# Recognizing the strands and loops of a CHRD domain

A surface that mixes acids, bases, exposed backbone and scattered nonpolar groups poses a chemical problem: a binder must cover the nonpolar parts while replacing the water it strips from the polar ones. Here that surface belongs to a CHRD domain-containing protein from Entotheonella, possibly just one domain of it, and the binder is a nanobody. All structures are modeled, so every effect on binding is a prediction rather than a measurement.

Target: MSVPDIGGTWILYGKPQQEGQTGSGQVEVTIRQHGTDLTGHMVQKIDPWTQAPPADPEATRASLIGRIYVSETQPATLIEIVRLNEQNDFKAIFTGIVSPDSREINGHVVNSRGNLGSIRMEKAT

Starting nanobody: QVQLVESGGALVQPGGSLRLSCAASGFDISLFYLRWYRQAPGKEREWVAGMLSDTGSTSYEDSVKGRFTISRDDARNTVYLQMNSLKPEDTAVYYCNVRGYESYWGQGTQVTVSS

In silico complex, binder last:
Amino acid sequence: MSVPDIGGTWILYGKPQQEGQTGSGQVEVTIRQHGTDLTGHMVQKIDPWTQAPPADPEATRASLIGRIYVSETQPATLIEIVRLNEQNDFKAIFTGIVSPDSREINGHVVNSRGNLGSIRMEKAT
Amino acid sequence: QVQLVESGGALVQPGGSLRLSCAASGFDISLFYLRWYRQAPGKEREWVAGMLSDTGSTSYEDSVKGRFTISRDDARNTVYLQMNSLKPEDTAVYYCNVRGYESYWGQGTQVTVSS
């Protein structure tokens, strides 16, 4: 299985692990790809767990580092992305499965505040 | 319970204008990615316009750019599509879409542009 091309602009949607939440927030994510290695950045102006702007305005921007893992035995491509905020020590780890057409990613997030959630990403436009 | 109700579709002459509305209930539209789609007879549903609610950034399909404007009224929890300089090829059912982790759709409103 070849390494999918996931470079470009994505929108990430989060759903906190809370009963009754419909999921909200939209985060622009830019991914640059070199083989299986990923870099990028993201801008987030609404905290999906509080549904309000982050208390720290500088927490809206973050750098990304990540990697694609291609399965040798399953028709699945895994992605792991670490979010590193620019102005504080907040971190998040996103993990997911890349769709066969490389236009969707579905998975999960855990962050350094102890929050858990589900994520969906779609390629912009 | 999430509900989206489109309205404002009508028969209009070429060059005319319409404003479509999408009234939302059961959630706050200011927290979601807001989109309009359309589907002409015998064709697939196509994206028309979108608005990222947290940044206000808007985007449009090339054939409507400069003619159509997406907007919102947070007090009324309503999304709008202002359509100007309408052409016969704009004839379609127009659908409101609200996208977060889940994707929600309205039932559509018919726009017909004919002389």

Numbering runs sequentially along each chain, without an antibody scheme. Mutations are always in the nanobody, and each variant is compared with the template, the best design so far.

## First contacts of the binding loops

The variant with L31→T, Y33→N and Y104→H ranks far worse. In the starting template, L31 rests on target Q51, Y33 lies against target Y13, and Y104 only grazes target T22. Smaller polar side chains in CDR1 may cover too little surface, but the variant has no reliable pose to confirm this.

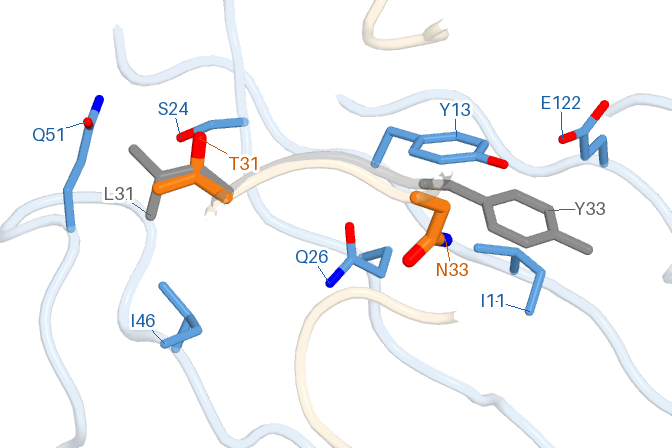
L31→T and Y33→N overlaid on the template pose near target Y13, Q26 and Q51, with old side chains gray, new ones orange and target residues blue. In every panel, a dashed line is a polar contact in that particular model; the text counts only contacts that most of the models share.

Combining D54→V with E102→D is predicted to stabilize the complex, and both enter the template. In CDR2, valine gives up the aspartate's hydrogen bond to target Q26 and packs against target I46 and P53, while the binder's S53 now bonds to Q26. In CDR3, the shorter acid keeps the salt bridge to target R120 and adds one to K15. Either mutation could account for the gain.

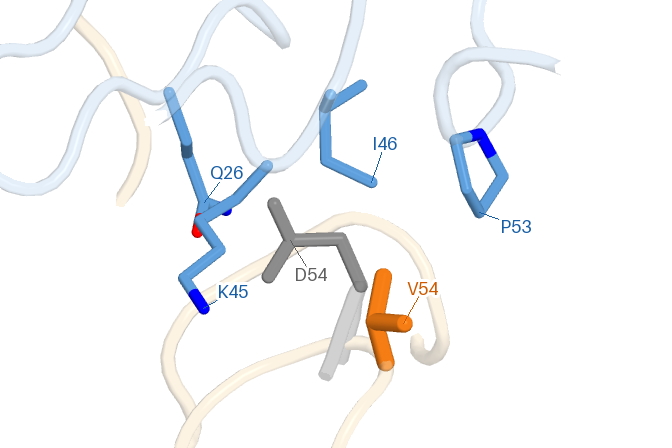
D54→V beside target Q26, K45, I46 and P53.

## CDR3 and the neighboring loops

Y101→W alone is predicted to bind much worse. The tyrosine lies across target Y13, G14, K15 and S118 through R120, with backbone hydrogen bonds to G23 and R120. The variant yields no dependable pose, so the larger ring may not fit with the loops as they stand.

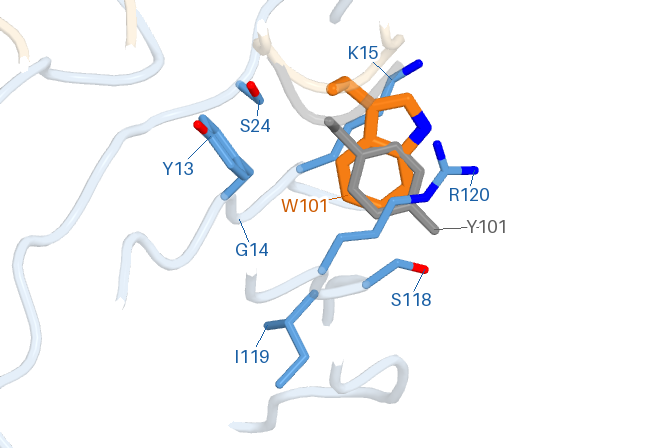
Y101→W among target Y13, K15, I119 and R120.

With F32→K and Y101→E, the design ranks far worse. The template's rings cover target S24 and the patch around Y13, respectively. Charged replacements are costly to bury, which may explain why no convincing complex emerges.

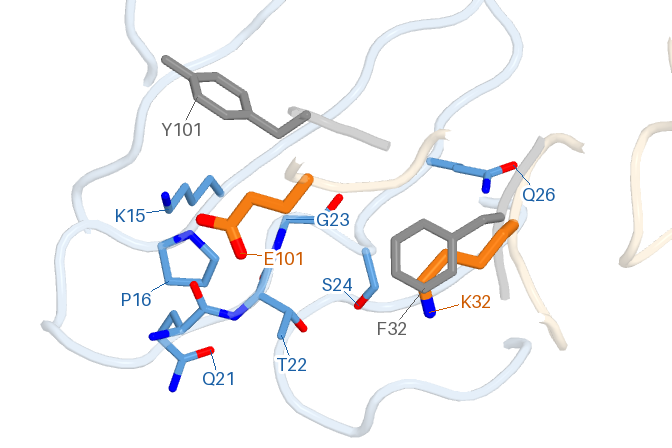
Y101→E and F32→K overlaid on the template pose near target K15, G23 and S24.

The pair R99→E and Y101→F is predicted to destabilize the complex severely, leaving its geometry uncertain. R99 packs on target Y13 and pairs with E122, so glutamate would set acid against acid. Phenylalanine loses only a hydroxyl, but its effect cannot be separated from the charge reversal.

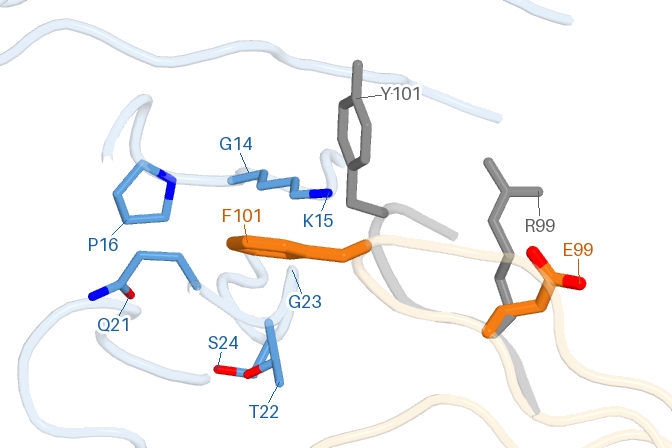
Y101→F and R99→E overlaid on the template pose near target G14, K15 and G23.

Together, L31→Y, F32→Y and V54→S rank far worse. The original side chains rest on target Q51, on S24, and on I46 and P53, respectively. Each replacement brings a hydroxyl to a packing position, possibly without a partner, though no trustworthy pose shows which matters.

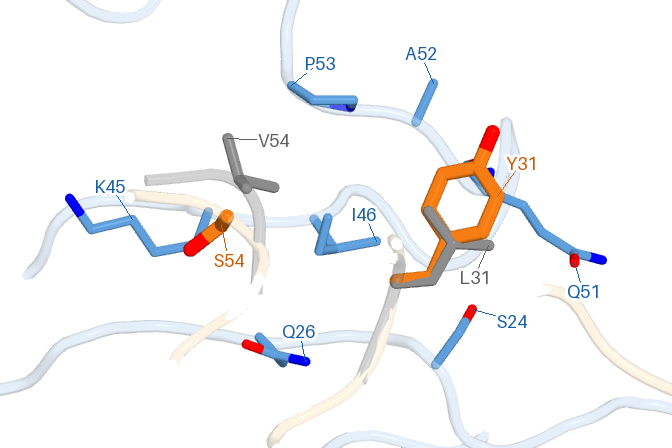
L31→Y and V54→S overlaid on the template pose near target I46, Q51 and P53.

The variant carrying T55→S, G100→W and Y101→W is predicted to bind better and becomes the template. W100 packs on target S24, where glycine offered almost no contact. W101 keeps most of the tyrosine's footprint but releases target G23. S55 just brushes target E28, whereas threonine had no lasting partner. CDR1 also resettles, with S30 and L31 reaching target K45 and F32 moving to Q26. Since Y101→W ranks far worse alone, its accommodation apparently depends on one or both companion mutations.

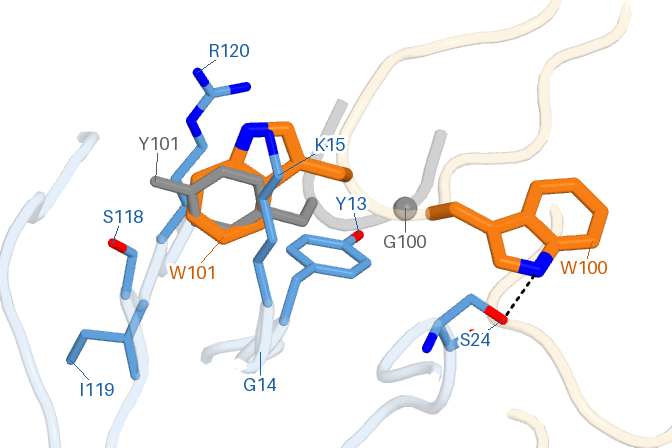
Y101→W and G100→W beside target Y13, K15, S24 and R120.

## CDR1 and CDR2 along the target strands

S30→E with Y33→L ranks far worse. Position 30 keeps its backbone hydrogen bond to target K45, and leucine still touches target I11. However, the tyrosine's packing and hydrogen bond at target A124 disappear. The pose shifts and R99 leaves target Y13, suggesting that the tyrosine's reach helps position the binder, although E30 may also contribute.

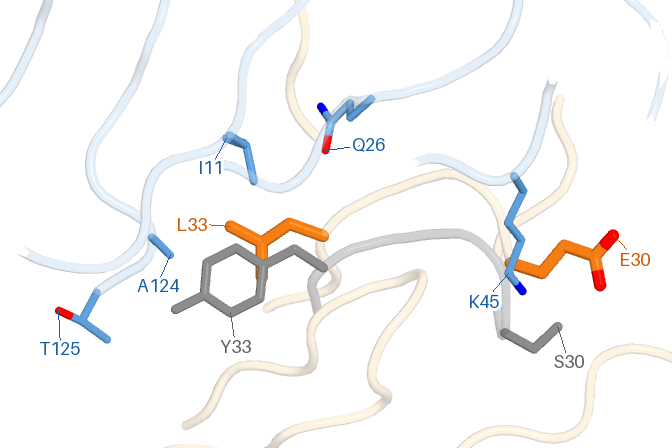
Y33→L and S30→E near target I11, Q26, K45 and A124.

S53→D is predicted to destabilize the complex greatly. Serine hydrogen-bonds to target E28 and makes backbone bonds with E28 and K45. No credible pose results, but repulsion between aspartate and E28 is a likely cause.

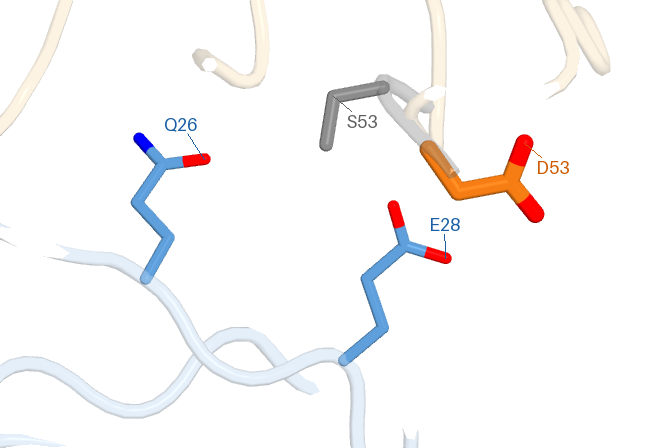
S53→D overlaid on the template pose beside target Q26 and E28.

A variant with S30→Q, F32→H and Y33→L is predicted to bind far worse and finds no settled pose. It alters the residue bonded to target K45, puts a more polar ring at target Q26, and again removes the tyrosine that reaches target A124. The shared Y33→L is suspect, but is never tested alone.

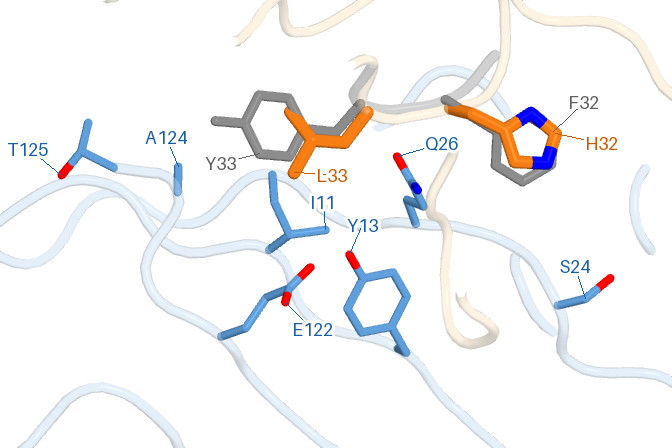
Y33→L and F32→H overlaid on the template pose near target I11, Q26 and A124.

Introducing S30→D and F32→S also ranks far worse, with no reliable placement. S30 binds target K45 through a backbone bond, so an acid there is no guarantee of a salt bridge. Serine probably cannot replace the phenyl ring's cover over target Q26.

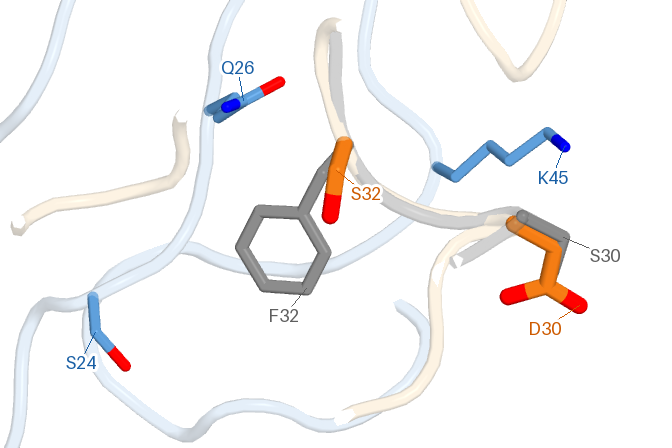
F32→S and S30→D overlaid on the template pose near target S24, Q26 and K45.

Y33→W, R35→A and L52→I together are predicted to bind much worse. Alanine cannot maintain the salt bridge to target E122, while the other mutations reshape side chains resting on target I11 and A124, and on T9 and E28. With the pose unresolved, no single cause stands out.

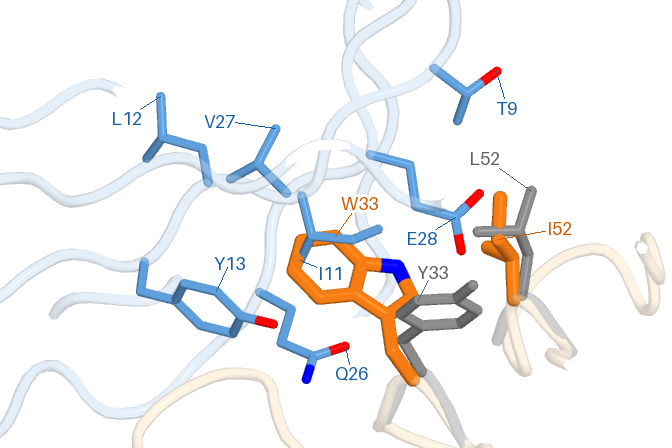
Y33→W and L52→I overlaid on the template pose near target T9, I11 and E28.

The combination F32→Y, V54→S and W101→Y ranks far worse and lacks a dependable pose. In this template, F32 covers target Q26, V54 lies against target E28 and V43 through K45, and W101 spans the target's Y13 patch. Tyrosine served at 101 earlier, so suspicion falls on the other two mutations, both seen in a previous low-ranking variant, or on a poor fit beside W100.

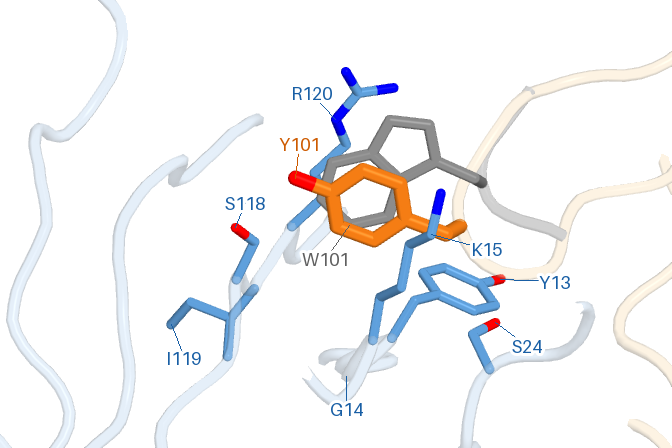
W101→Y among target Y13, K15, I119 and R120.

## Around target Q26 and the nearby acids

Y33→R is predicted to bind worse. Arginine keeps contact with target I11 and Q26, hydrogen-bonds to Y13 and forms a salt bridge with E122. Yet the contacts with target A124 vanish, and the binder's R35 loses its own bridge to E122. The new ion pair seems merely to displace an existing one.

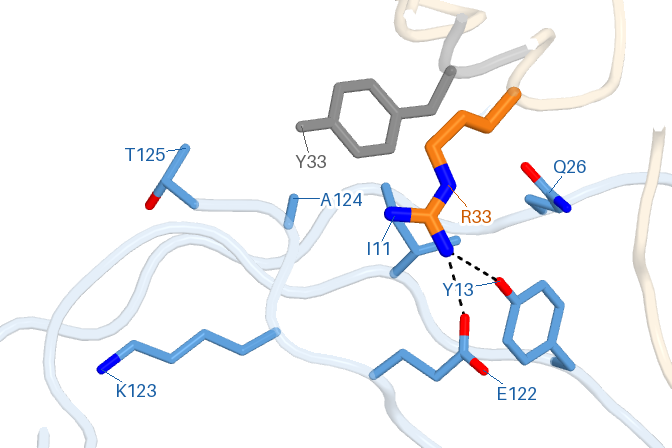
Y33→R near target I11, Y13, E122 and A124.

S53→Q ranks better and joins the template. Glutamine trades serine's bonds to target E28 for packing on target Q26 and a hydrogen bond to its backbone, while the backbone bond to K45 persists. The binder's L31 gains a backbone-to-backbone bond with Q26, and F27 and F32 reach target T22. These gains apparently outweigh lost packing by R99 and W100.

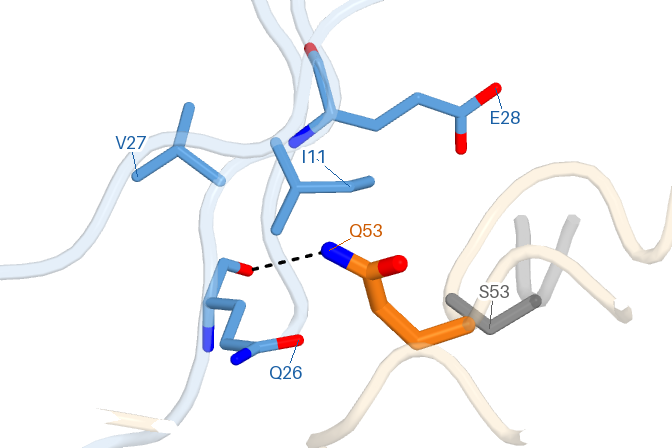
S53→Q beside target Q26, V27 and E28.

F32→R is predicted to destabilize the complex. Phenylalanine covers target T22, G25 and Q26, whereas arginine keeps only Q26 and adds hydrogen bonds to target Q51 and the S24 backbone. The binder's F27 also leaves T22, and L31 loses its backbone bond to Q26. The ring's snug fit seems worth more than the new polar contacts.

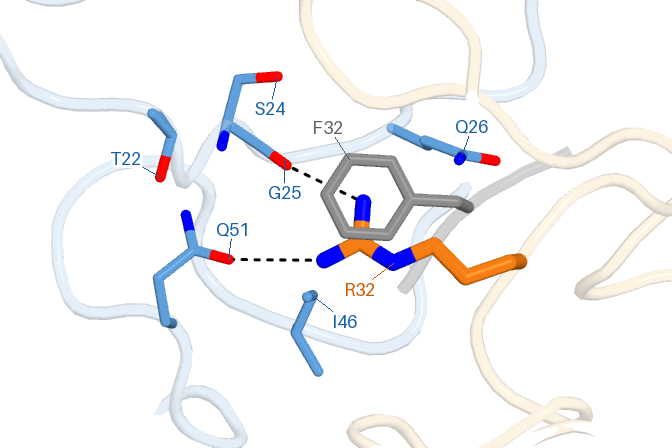
F32→R near target T22, S24, Q26 and Q51.

With Q53→Y and S55→T, the design ranks worse. Tyrosine preserves the glutamine's contacts and adds packing on target E28 and K45. Threonine keeps a hydrogen bond to E28 but loses serine's backbone bond there. CDR1 again gives up its packing on target T22 and L31's backbone bond to Q26, so extra bulk in CDR2 may unsettle the neighboring loop.

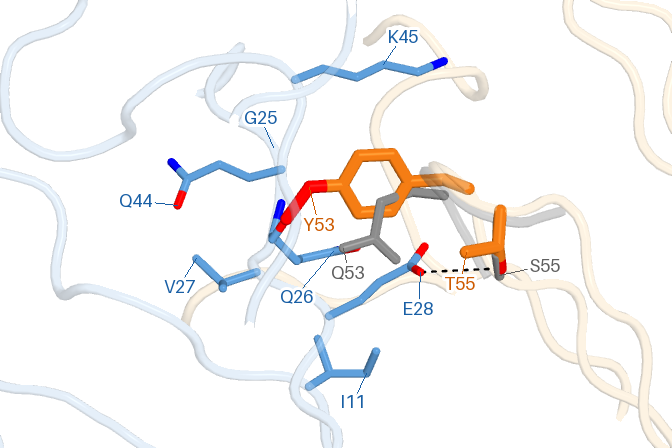
Q53→Y and S55→T beside target Q26, E28 and K45.

## What the site asks of a binder

The best design carries S53→Q, D54→V, T55→S, G100→W, Y101→W and E102→D. It ranks far better than the starting nanobody, and its interface is modeled with confidence.

Final nanobody: QVQLVESGGALVQPGGSLRLSCAASGFDISLFYLRWYRQAPGKEREWVAGMLQVSGSTSYEDSVKGRFTISRDDARNTVYLQMNSLKPEDTAVYYCNVRWWDSYWGQGTQVTVSS

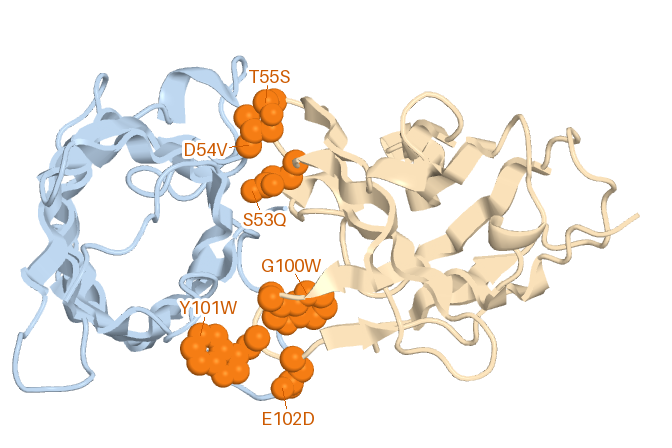
The final complex, with the target pale blue, the binder pale orange and side chains that differ from the start as orange spheres.

The predictions favor a binder that surrounds target Q26 with packing and backbone hydrogen bonds, using leucine at 31, phenylalanine at 32, tyrosine at 33 and neutral glutamine at 53. That tyrosine also spans target I11 and A124. In CDR2, they favor nonpolar L52 and V54 against the strands and loop, with a small hydroxyl at 55 for target E28.

In CDR3, the models favor tryptophans at 100 and 101, introduced together with S55, covering target Q21 and T22 and the patch from Y13 to R120. The binder's R35 and R99 both pair with target E122, and R99 also with E104. The value of D102 is less clear, since it ends up near target E19 without its earlier salt bridges.

The predictions disfavor acids at 53 or 99, charged replacements for the rings at 32, 33 and 101, and new polar contacts bought by disturbing CDR1. Many of these preferences rest on combined mutations, and position 101 shows how strongly a side chain's predicted value can depend on the rest of the binder.